The target is a bacterial toxin of the HicA family, part of a type II toxin-antitoxin system. The binder is a nanobody (VHH) of 122 residues.

Target sequence: MMRSKHPNKELEAAIRYAELHGWTVHMRPRGKTWGILVCPIKEHGNHLKSIHATPGRPENRAREIRRLVDRCKTETP

Starting nanobody: QVQLVESGGGLVQAGGSLRLSCAASGRSFRLYRIGWFRQAPGKERDIVAAIIFDDDDEYYADSVKGRFTISRDNAKNTVYLQMNSLKPEDTAVYYCNAHYTDIGSGREKTSWGQGTQVTVSS

Predicted starting complex, target first:
Amino acid sequence: MMRSKHPNKELEAAIRYAELHGWTVHMRPRGKTWGILVCPIKEHGNHLKSIHATPGRPENRAREIRRLVDRCKTETP
Amino acid sequence: QVQLVESGGGLVQAGGSLRLSCAASGRSFRLYRIGWFRQAPGKERDIVAAIIFDDDDEYYADSVKGRFTISRDNAKNTVYLQMNSLKPEDTAVYYCNAHYTDIGSGREKTSWGQGTQVTVSS
């Protein structure tokens, strides 16, 4: 798998964190969207997170990704 | 809690079409994603397509790209799955699933519908 890096370093790091935890990246740029993260867990209805190419607050967006990945790891139905 | 009602399933010949509907209702919620999932006998439940509300982004599983289209009617809190060029392997129970925020508690929650059967005969 060879995807383009996200242009923002903090978002790229958060996306790599998601991938280490089994999330996949779907590169489908359309408008402001760079790609979509998809969680590996089917039982709670796979989380999907749109990632923008140029977010206004990239630090917040990166934190949201990390929190969602962490919550998904420990989430019970 | 958000309630989901699916409709539009049925029996159809291969090559045919069906349109599924998923209507969301409840108090004080904000949808951020509605997705369609399917489960055939002996298989896991898999994502088919989803719409991410804030970004109006669409996701499709590779097995349905070009054949299925997801859309929404904002006025009705309803999401549709248009299924064209149906194949016997599309036979499954189709479930709607919502990821949403309960505004009162601020917590993120999920809800599943009860499912609608789609059967594609060869």

The site spans target strands bearing His26, Ile36, Val38, Leu48 and Ser50, a loop from Lys42 to His47, the helix residue Arg71 and the tail from Glu75 to Pro77. Numbering is sequential along each chain and follows no antibody scheme. All mutations are in the binder. Every structure and effect described here comes from computer prediction, not measurement.

## Round 1

Suppose Arg33→Lys/Asp56→Leu/Tyr59→Asp/Asn97→Ala is introduced into the starting design. What happens to binding?

Result: Predicted binding drops sharply, and the model cannot place the binder reliably. In the starting design, CDR1's Arg33 hydrogen-bonds to the backbone of target Gly45 and Asn46, while CDR2's Tyr59 rests on target His26, Val38 and Leu48. Asp56 and Asn97 make little contact. A charge on that largely nonpolar patch is a plausible culprit, but no mutation is isolated.

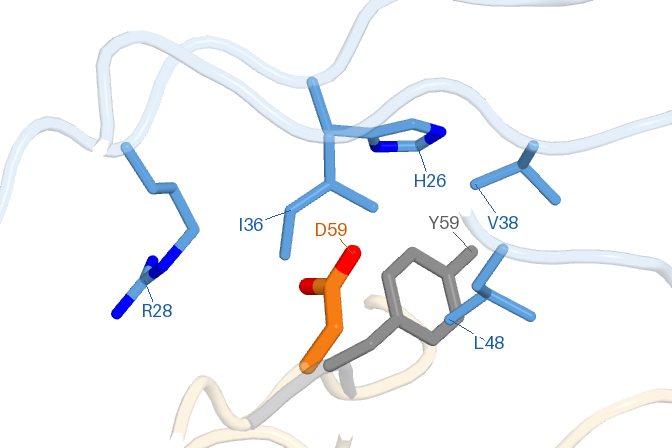
Tyr59→Asp overlaid on the earlier pose near target His26, Val38 and Leu48, with the old side chain gray, the new one orange and target residues blue. Only one of the repeated predictions is pictured each time, with dashes for its possible hydrogen bonds; the description keeps to bonds found in a majority of the models.

## Round 2

Does Arg33→Tyr/Asp56→Glu/Asp57→Glu/Glu108→Leu improve complementarity with the target?

Result: No, modelled binding is far worse, with no dependable pose. Besides Arg33's bonds, this set puts at risk the hydrogen bonds from CDR2's Asp57 to target Thr33 and Ser50. It also removes the salt bridge from CDR3's Glu108 to target Arg71.

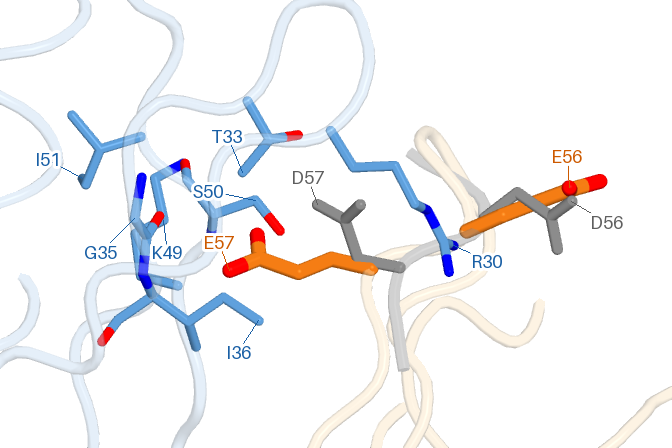
Asp57→Glu/Asp56→Glu overlaid on the earlier pose near target Thr33, Lys49 and Ser50.

## Round 3

Is the His99→Arg variant a stronger binder than the running best?

Result: No, it is predicted to be much weaker, and its placement is uncertain. His99, in CDR3, hydrogen-bonds to the backbone of target His44 and leans on His47. Arginine is longer and more flexible, but the contacts do not explain the loss.

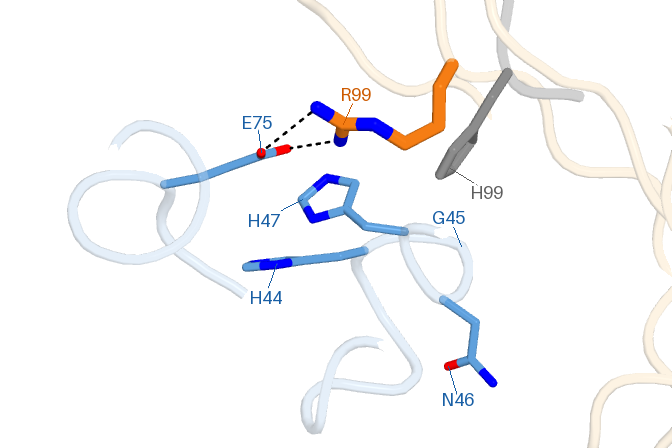
His99→Arg beside target His44, His47 and Glu75.

## Round 4

Does the Tyr59→His variant hold on to the target more tightly?

Result: Seemingly not; its predicted grip loosens greatly, leaving no credible pose. Histidine's smaller, more polar ring probably covers target Val38 and Leu48 less well than tyrosine's.

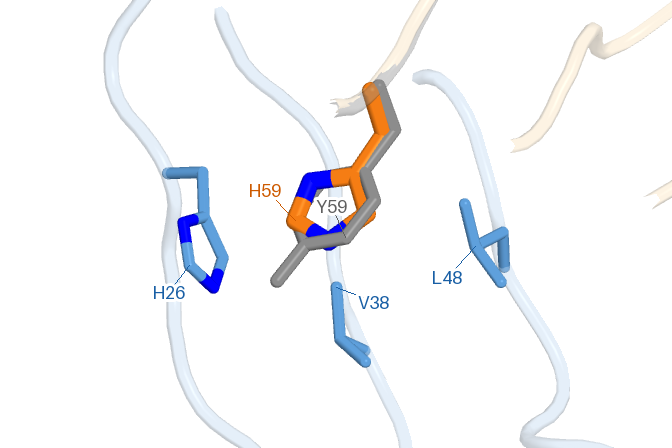
Tyr59→His overlaid on the earlier pose near target His26, Val38 and Leu48.

## Round 5

Would you expect Arg33→Asp/Asp57→Asn/Glu108→Asp/Thr110→Asn to help this binder engage the target?

Result: No, it should hinder engagement badly, and no arrangement is convincing. Aspartate cannot donate Arg33's hydrogen bonds to the target backbone, and at 108 it shortens the reach toward target Arg71. Position 57 loses its charge, while CDR3's Thr110 only grazes target His44. Any of these could contribute.

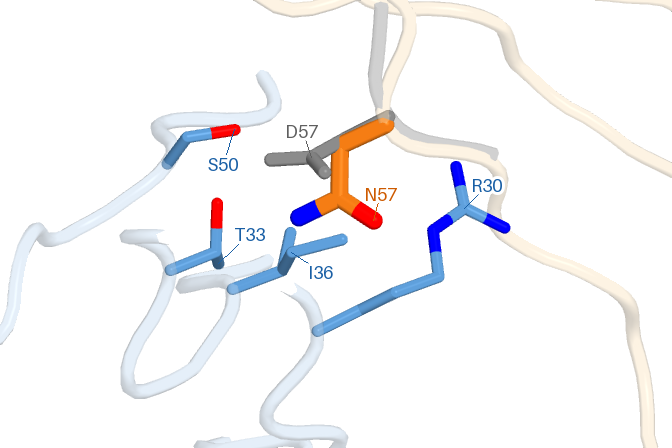
Asp57→Asn overlaid on the earlier pose near target Thr33, Ile36 and Ser50.

## Round 6

How does the Tyr59→Phe/Glu108→His variant bind compared with the running best?

Result: It is predicted to bind more tightly and becomes the running best. Phe59 keeps tyrosine's contacts and adds target Ile36, suggesting that a ring without the hydroxyl suits this patch. His108 still lies against target Arg71, with a hydrogen bond replacing the salt bridge. Elsewhere, binder Ile47 gains contact with target Leu48, while binder Asp55 loses side-chain hydrogen bonds to Ser50 and His52. Neither mutation can be credited alone.

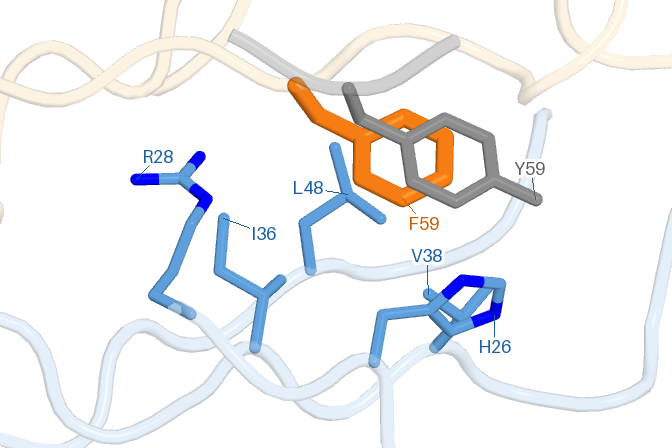
Tyr59→Phe among target His26, Ile36, Val38 and Leu48.

## Round 7

What happens to binding if Thr110→Arg is introduced?

Result: Predicted binding stays about the same, so the mutation is not kept. Threonine only brushes target His44 and Pro77. Arginine settles against both, forms a salt bridge with Glu75 and hydrogen-bonds to the backbone of Thr76. The cost of immobilizing a flexible side chain and the target's tail may offset these gains.

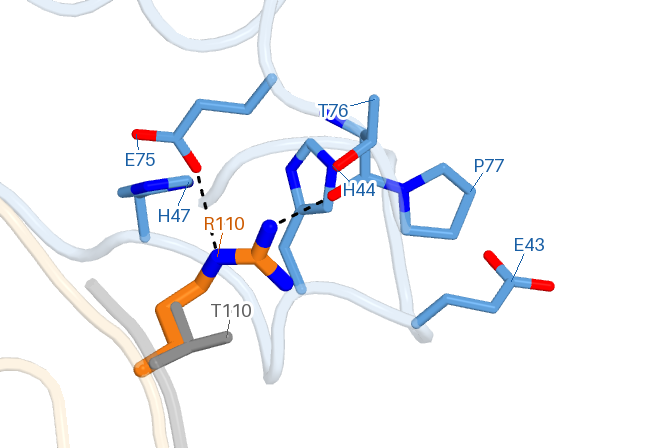
Thr110→Arg near target His44, Glu75, Thr76 and Pro77.

## Round 8

Does Tyr32→Asp/Arg33→Leu/Ile52→Leu/His99→Asp improve complementarity at the interface?

Result: No, computed binding worsens greatly and the pose becomes unreliable. In the running best, CDR1's Tyr32 hydrogen-bonds to target Arg71, and CDR2's Ile52 sits against target Ile36 and Leu48. Both are altered, along with Arg33 and His99, which bond to the target loop's backbone. The damage cannot be traced to one position.

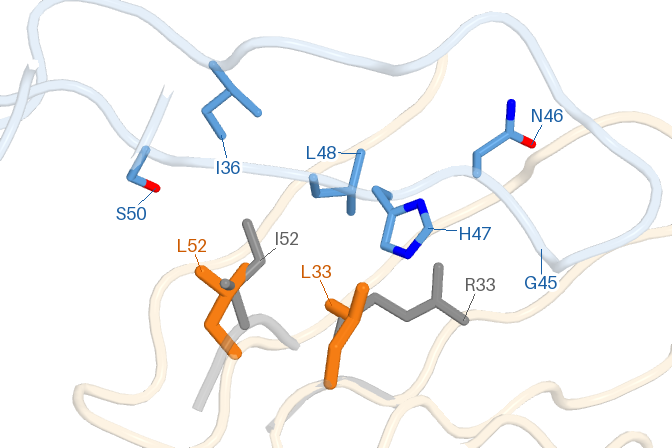
Arg33→Leu/Ile52→Leu overlaid on the earlier pose near target Ile36, Gly45, Asn46 and Leu48.

## Round 9

Is the Asp57→Thr variant a stronger binder than the running best?

Result: No, it is predicted to be weaker. Threonine keeps the hydrogen bond to target Thr33 and touches Ile36 and Ser50, but gives up aspartate's salt bridge with Arg28 and hydrogen bond to Ser50. Binder Asp55 regains its bonds to Ser50 and His52, while binder Arg33 and Ile47 slip off Leu48. In this setting, the losses apparently outweigh the gains.

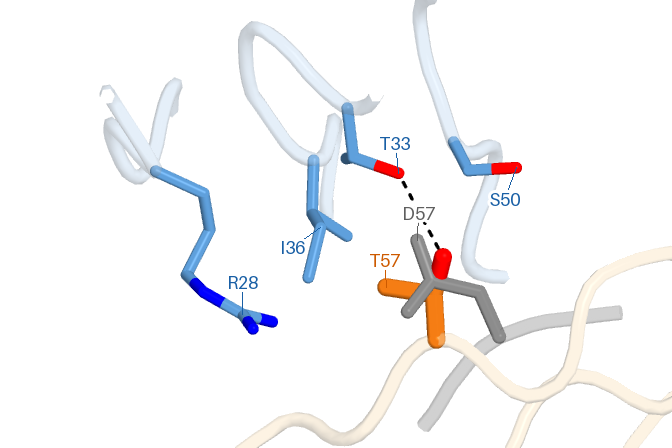
Asp57→Thr near target Arg28, Thr33, Ile36 and Ser50.

## Round 10

Does the Asp57→Thr/Phe59→His variant hold on more tightly?

Result: Seemingly not; its modelled grip is far looser, with no trustworthy placement. The drop exceeds that of Thr57 alone, which points to histidine again being a poor cover for the target's nonpolar patch.

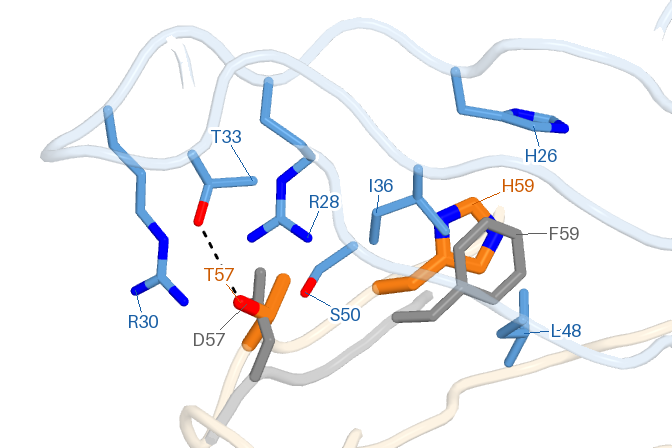
Asp57→Thr/Phe59→His near target His26, Arg28, Thr33, Ile36 and Leu48.

## Round 11

Would you expect Arg33→Lys to help engagement?

Result: No, predicted engagement is essentially unaffected, and Arg33 stays. Lysine reproduces the hydrogen bonds to the backbone of target Gly45 and Asn46 and the contact with Leu48, although binder Asp57 eases away from Ser50. A long, positive hydrogen-bond donor seems sufficient, so Lys33 is a less likely cause of the drop in round 1.

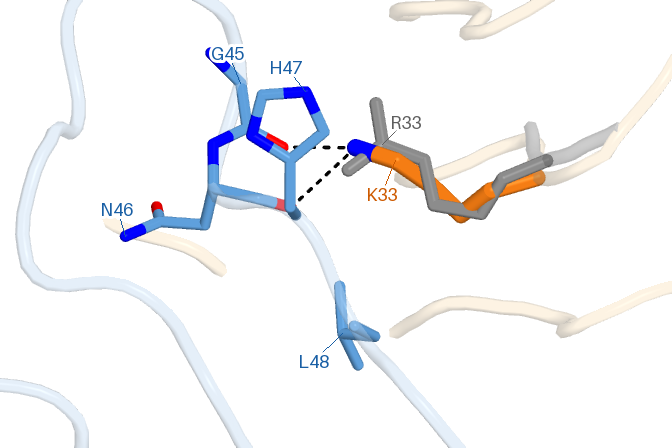
Arg33→Lys beside target Gly45, Asn46 and Leu48.

## Round 12

How does the Arg33→Phe/Asp56→Leu variant bind compared with the running best?

Result: It is expected to bind far more weakly, and no clear pose emerges. Phenylalanine's ring offers no donor to the target loop's backbone. Asp56, in CDR2, only skims target Lys32, so position 33 is the likelier cause, though this is not isolated.

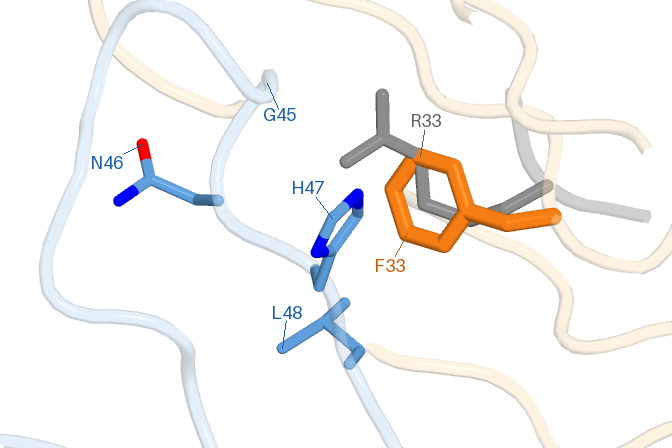
Arg33→Phe beside target Gly45, Asn46 and Leu48.

## Round 13

Suppose Phe59→Asn is introduced. What happens to binding?

Result: Predicted binding falls steeply, and the binder's position is left in doubt. A small polar amide probably cannot replace the broad ring spanning target His26, Ile36, Val38 and Leu48.

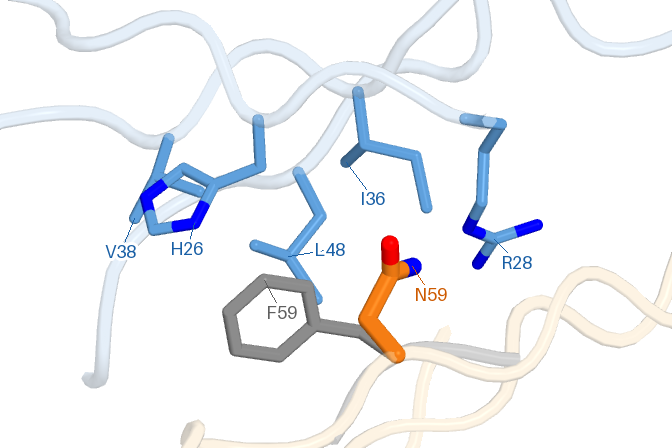
Phe59→Asn overlaid on the earlier pose near target His26, Ile36, Val38 and Leu48.

## Round 14

Does Tyr32→Arg/Arg33→Ile/Asp55→Glu/Thr110→Leu improve complementarity with the target?

Result: No, modelled binding is much worse, without a reliable pose. Arg32 would put a positive charge near target Arg71, and Ile33 has no side-chain donor. Glutamate lengthens CDR2's Asp55, which pairs with target Lys49 and bonds to Ser50's backbone, while Leu110 replaces a marginal contact. Their effects cannot be separated.

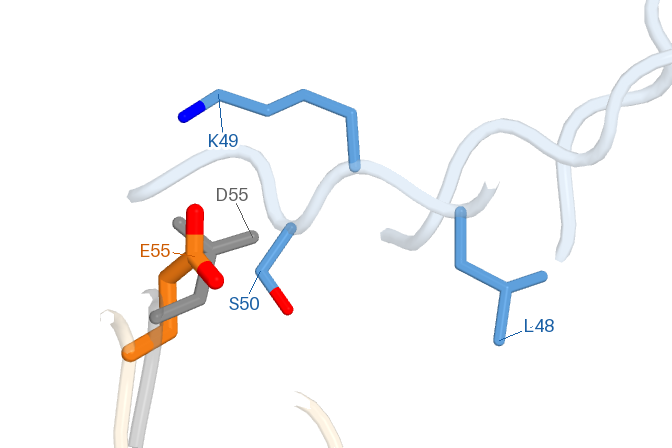
Asp55→Glu overlaid on the earlier pose near target Leu48, Lys49 and Ser50.

## Round 15

Is the Asp57→Thr/His99→Arg/His108→Tyr/Thr110→Arg variant a stronger binder than the running best?

Result: Yes, it is predicted to be stronger, and all four mutations are carried forward. Arg99 keeps histidine's contacts and adds a hydrogen bond to target His47 and a salt bridge with Glu75. Arg110 also pairs with Glu75 and bonds to the backbone of Thr76 and Pro77. Tyr108 rests on target Arg71 without histidine's hydrogen bond, and Thr57 again trades the Arg28 salt bridge for contact with Ile36.

Singly, Thr57 and Arg99 (on the starting design) hurt predicted binding, and Arg110 was neutral. The two arginines may work together around Glu75, but Tyr108 is untested alone, so the credit belongs to the set.

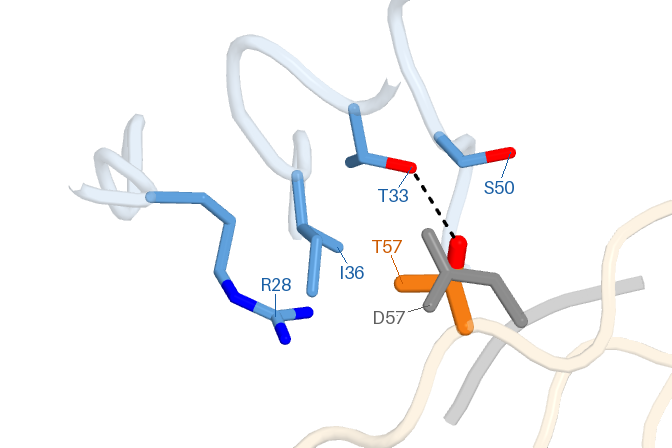
Asp57→Thr near target Arg28, Thr33, Ile36 and Ser50.

## Round 16

Does the Phe59→His variant hold on to the target more tightly?

Result: Seemingly not; its computed grip weakens drastically and the pose is uncertain. Even with the new CDR3 contacts available, a polar ring appears unable to stand in for phenylalanine against target Ile36, Val38 and Leu48.

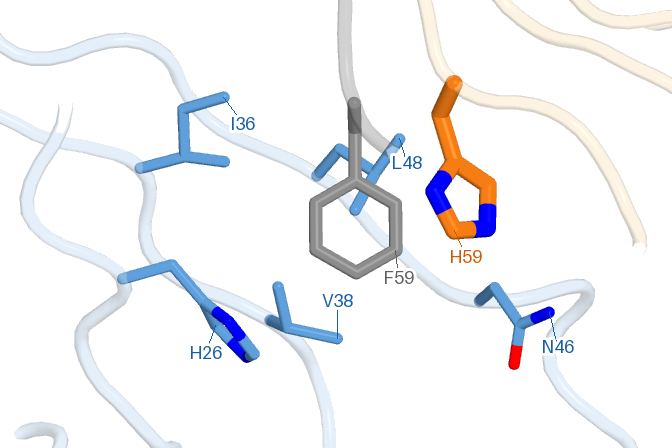
Phe59→His among target His26, Ile36, Val38 and Leu48.

## Round 17

Would you expect Asn97→Gln to help this binder engage the target?

Result: Yes, it is predicted to help, and the variant becomes the running best. Asn97, at the base of CDR3, hardly reaches target His44 and Gly45. Glutamine carries the same amide one carbon farther and hydrogen-bonds to the backbone of His44, which likely explains the gain. Binder framework residue Glu44 also settles against target Lys42.

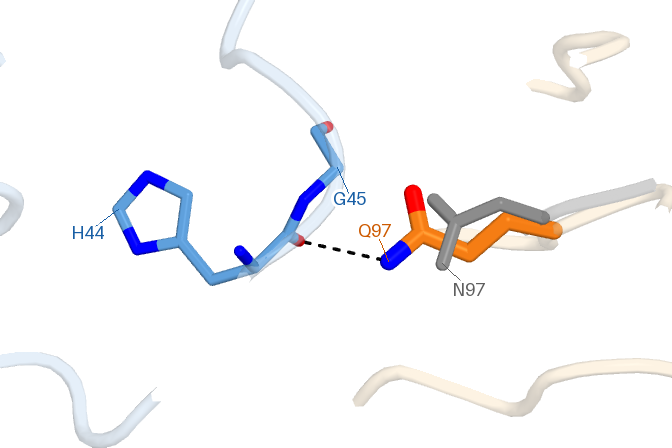
Asn97→Gln beside target His44 and Gly45.

## Round 18

How does the Arg33→Leu/Asp55→Leu/Arg99→Tyr/Arg110→Lys variant bind compared with the running best?

Result: It is predicted to bind far more weakly, with no settled placement. The leucines cannot make Arg33's bonds to the target loop or Asp55's to target Ser50 and His52. Tyr99 cannot form a salt bridge with target Glu75, and Lys110 keeps the charge but offers fewer donors. These losses may add up.

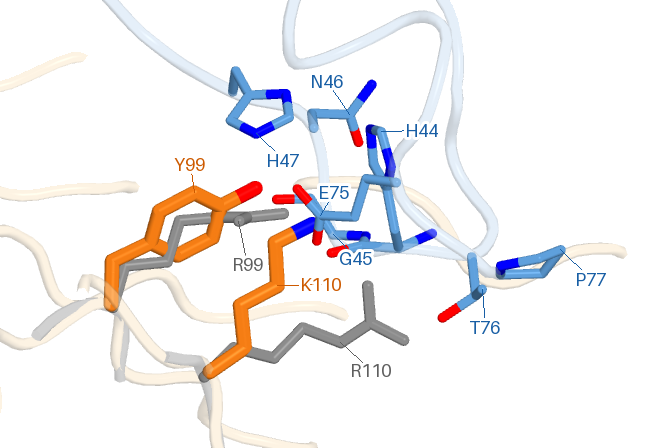
Arg99→Tyr/Arg110→Lys overlaid on the earlier pose near target His44, His47, Glu75 and Thr76.

## Round 19

What happens to binding if Phe59→Tyr/Tyr108→Leu is introduced?

Result: Predicted binding decreases sharply, and no pose is convincing. Leucine removes the aromatic face lying against target Arg71, while tyrosine returns a hydroxyl to the nonpolar patch. The starting design accommodates Tyr59, which casts suspicion on Leu108, but the surroundings have changed and either could be responsible.

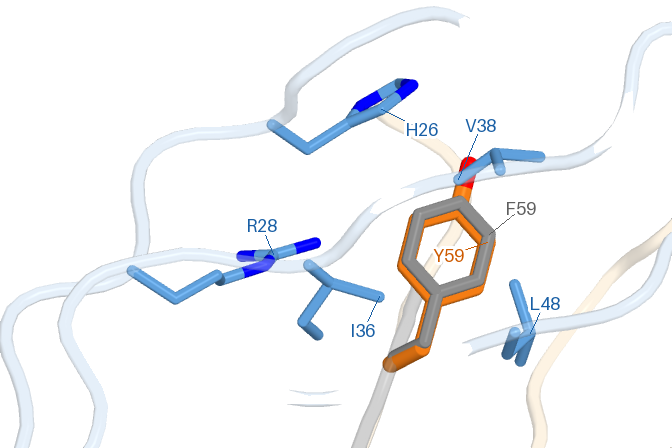
Phe59→Tyr near target His26, Ile36, Val38 and Leu48.

## The overall best

The best design comes from round 17 and carries Asp57→Thr/Tyr59→Phe/Asn97→Gln/His99→Arg/Glu108→Tyr/Thr110→Arg. It is predicted to bind far better than the starting design, with a confidently modelled interface.

Final nanobody: QVQLVESGGGLVQAGGSLRLSCAASGRSFRLYRIGWFRQAPGKERDIVAAIIFDDDTEFYADSVKGRFTISRDNAKNTVYLQMNSLKPEDTAVYYCQARYTDIGSGRYKRSWGQGTQVTVSS

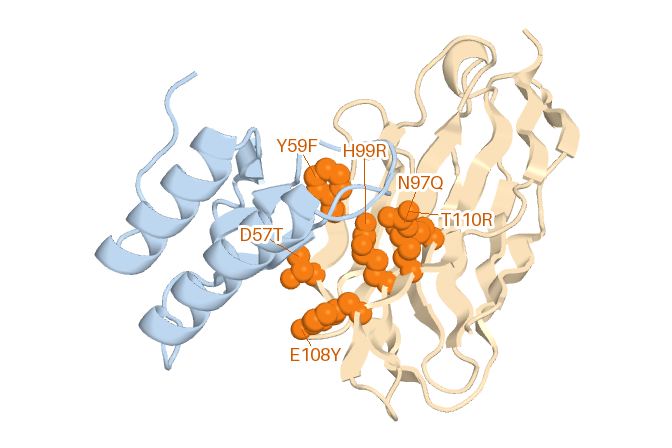
The whole final complex, with the target pale blue, the binder pale orange and side chains that differ from the start shown as orange spheres.

## What this target wants

The predictions favor a large, nonpolar aromatic ring at binder position 59, covering target His26, Ile36, Val38 and Leu48. Phenylalanine fills this role in the best design, while histidine and asparagine are strongly disfavored.

Along the target loop from His44 to His47, they favor long hydrogen-bond donors that reach the backbone: arginine or lysine at 33 and glutamine at 97. Arginines at 99 and 110 pair with target Glu75, but are favored only as part of a set with Thr57 and Tyr108, whose ring lies against target Arg71. Binder Asp55 bonds to target Ser50 and His52. Framework Glu44 and Asp46 pair with target Lys42, and Phe37 and Trp112 rest on target Gly45, though these four were never varied.

The predictions argue against small polar residues at 59. They also discourage nonpolar, aromatic or acidic residues at 33 and leucine at 108, although those were tried only alongside other mutations. Added contacts do not guarantee a predicted gain, and a mutation's effect can depend on its companions.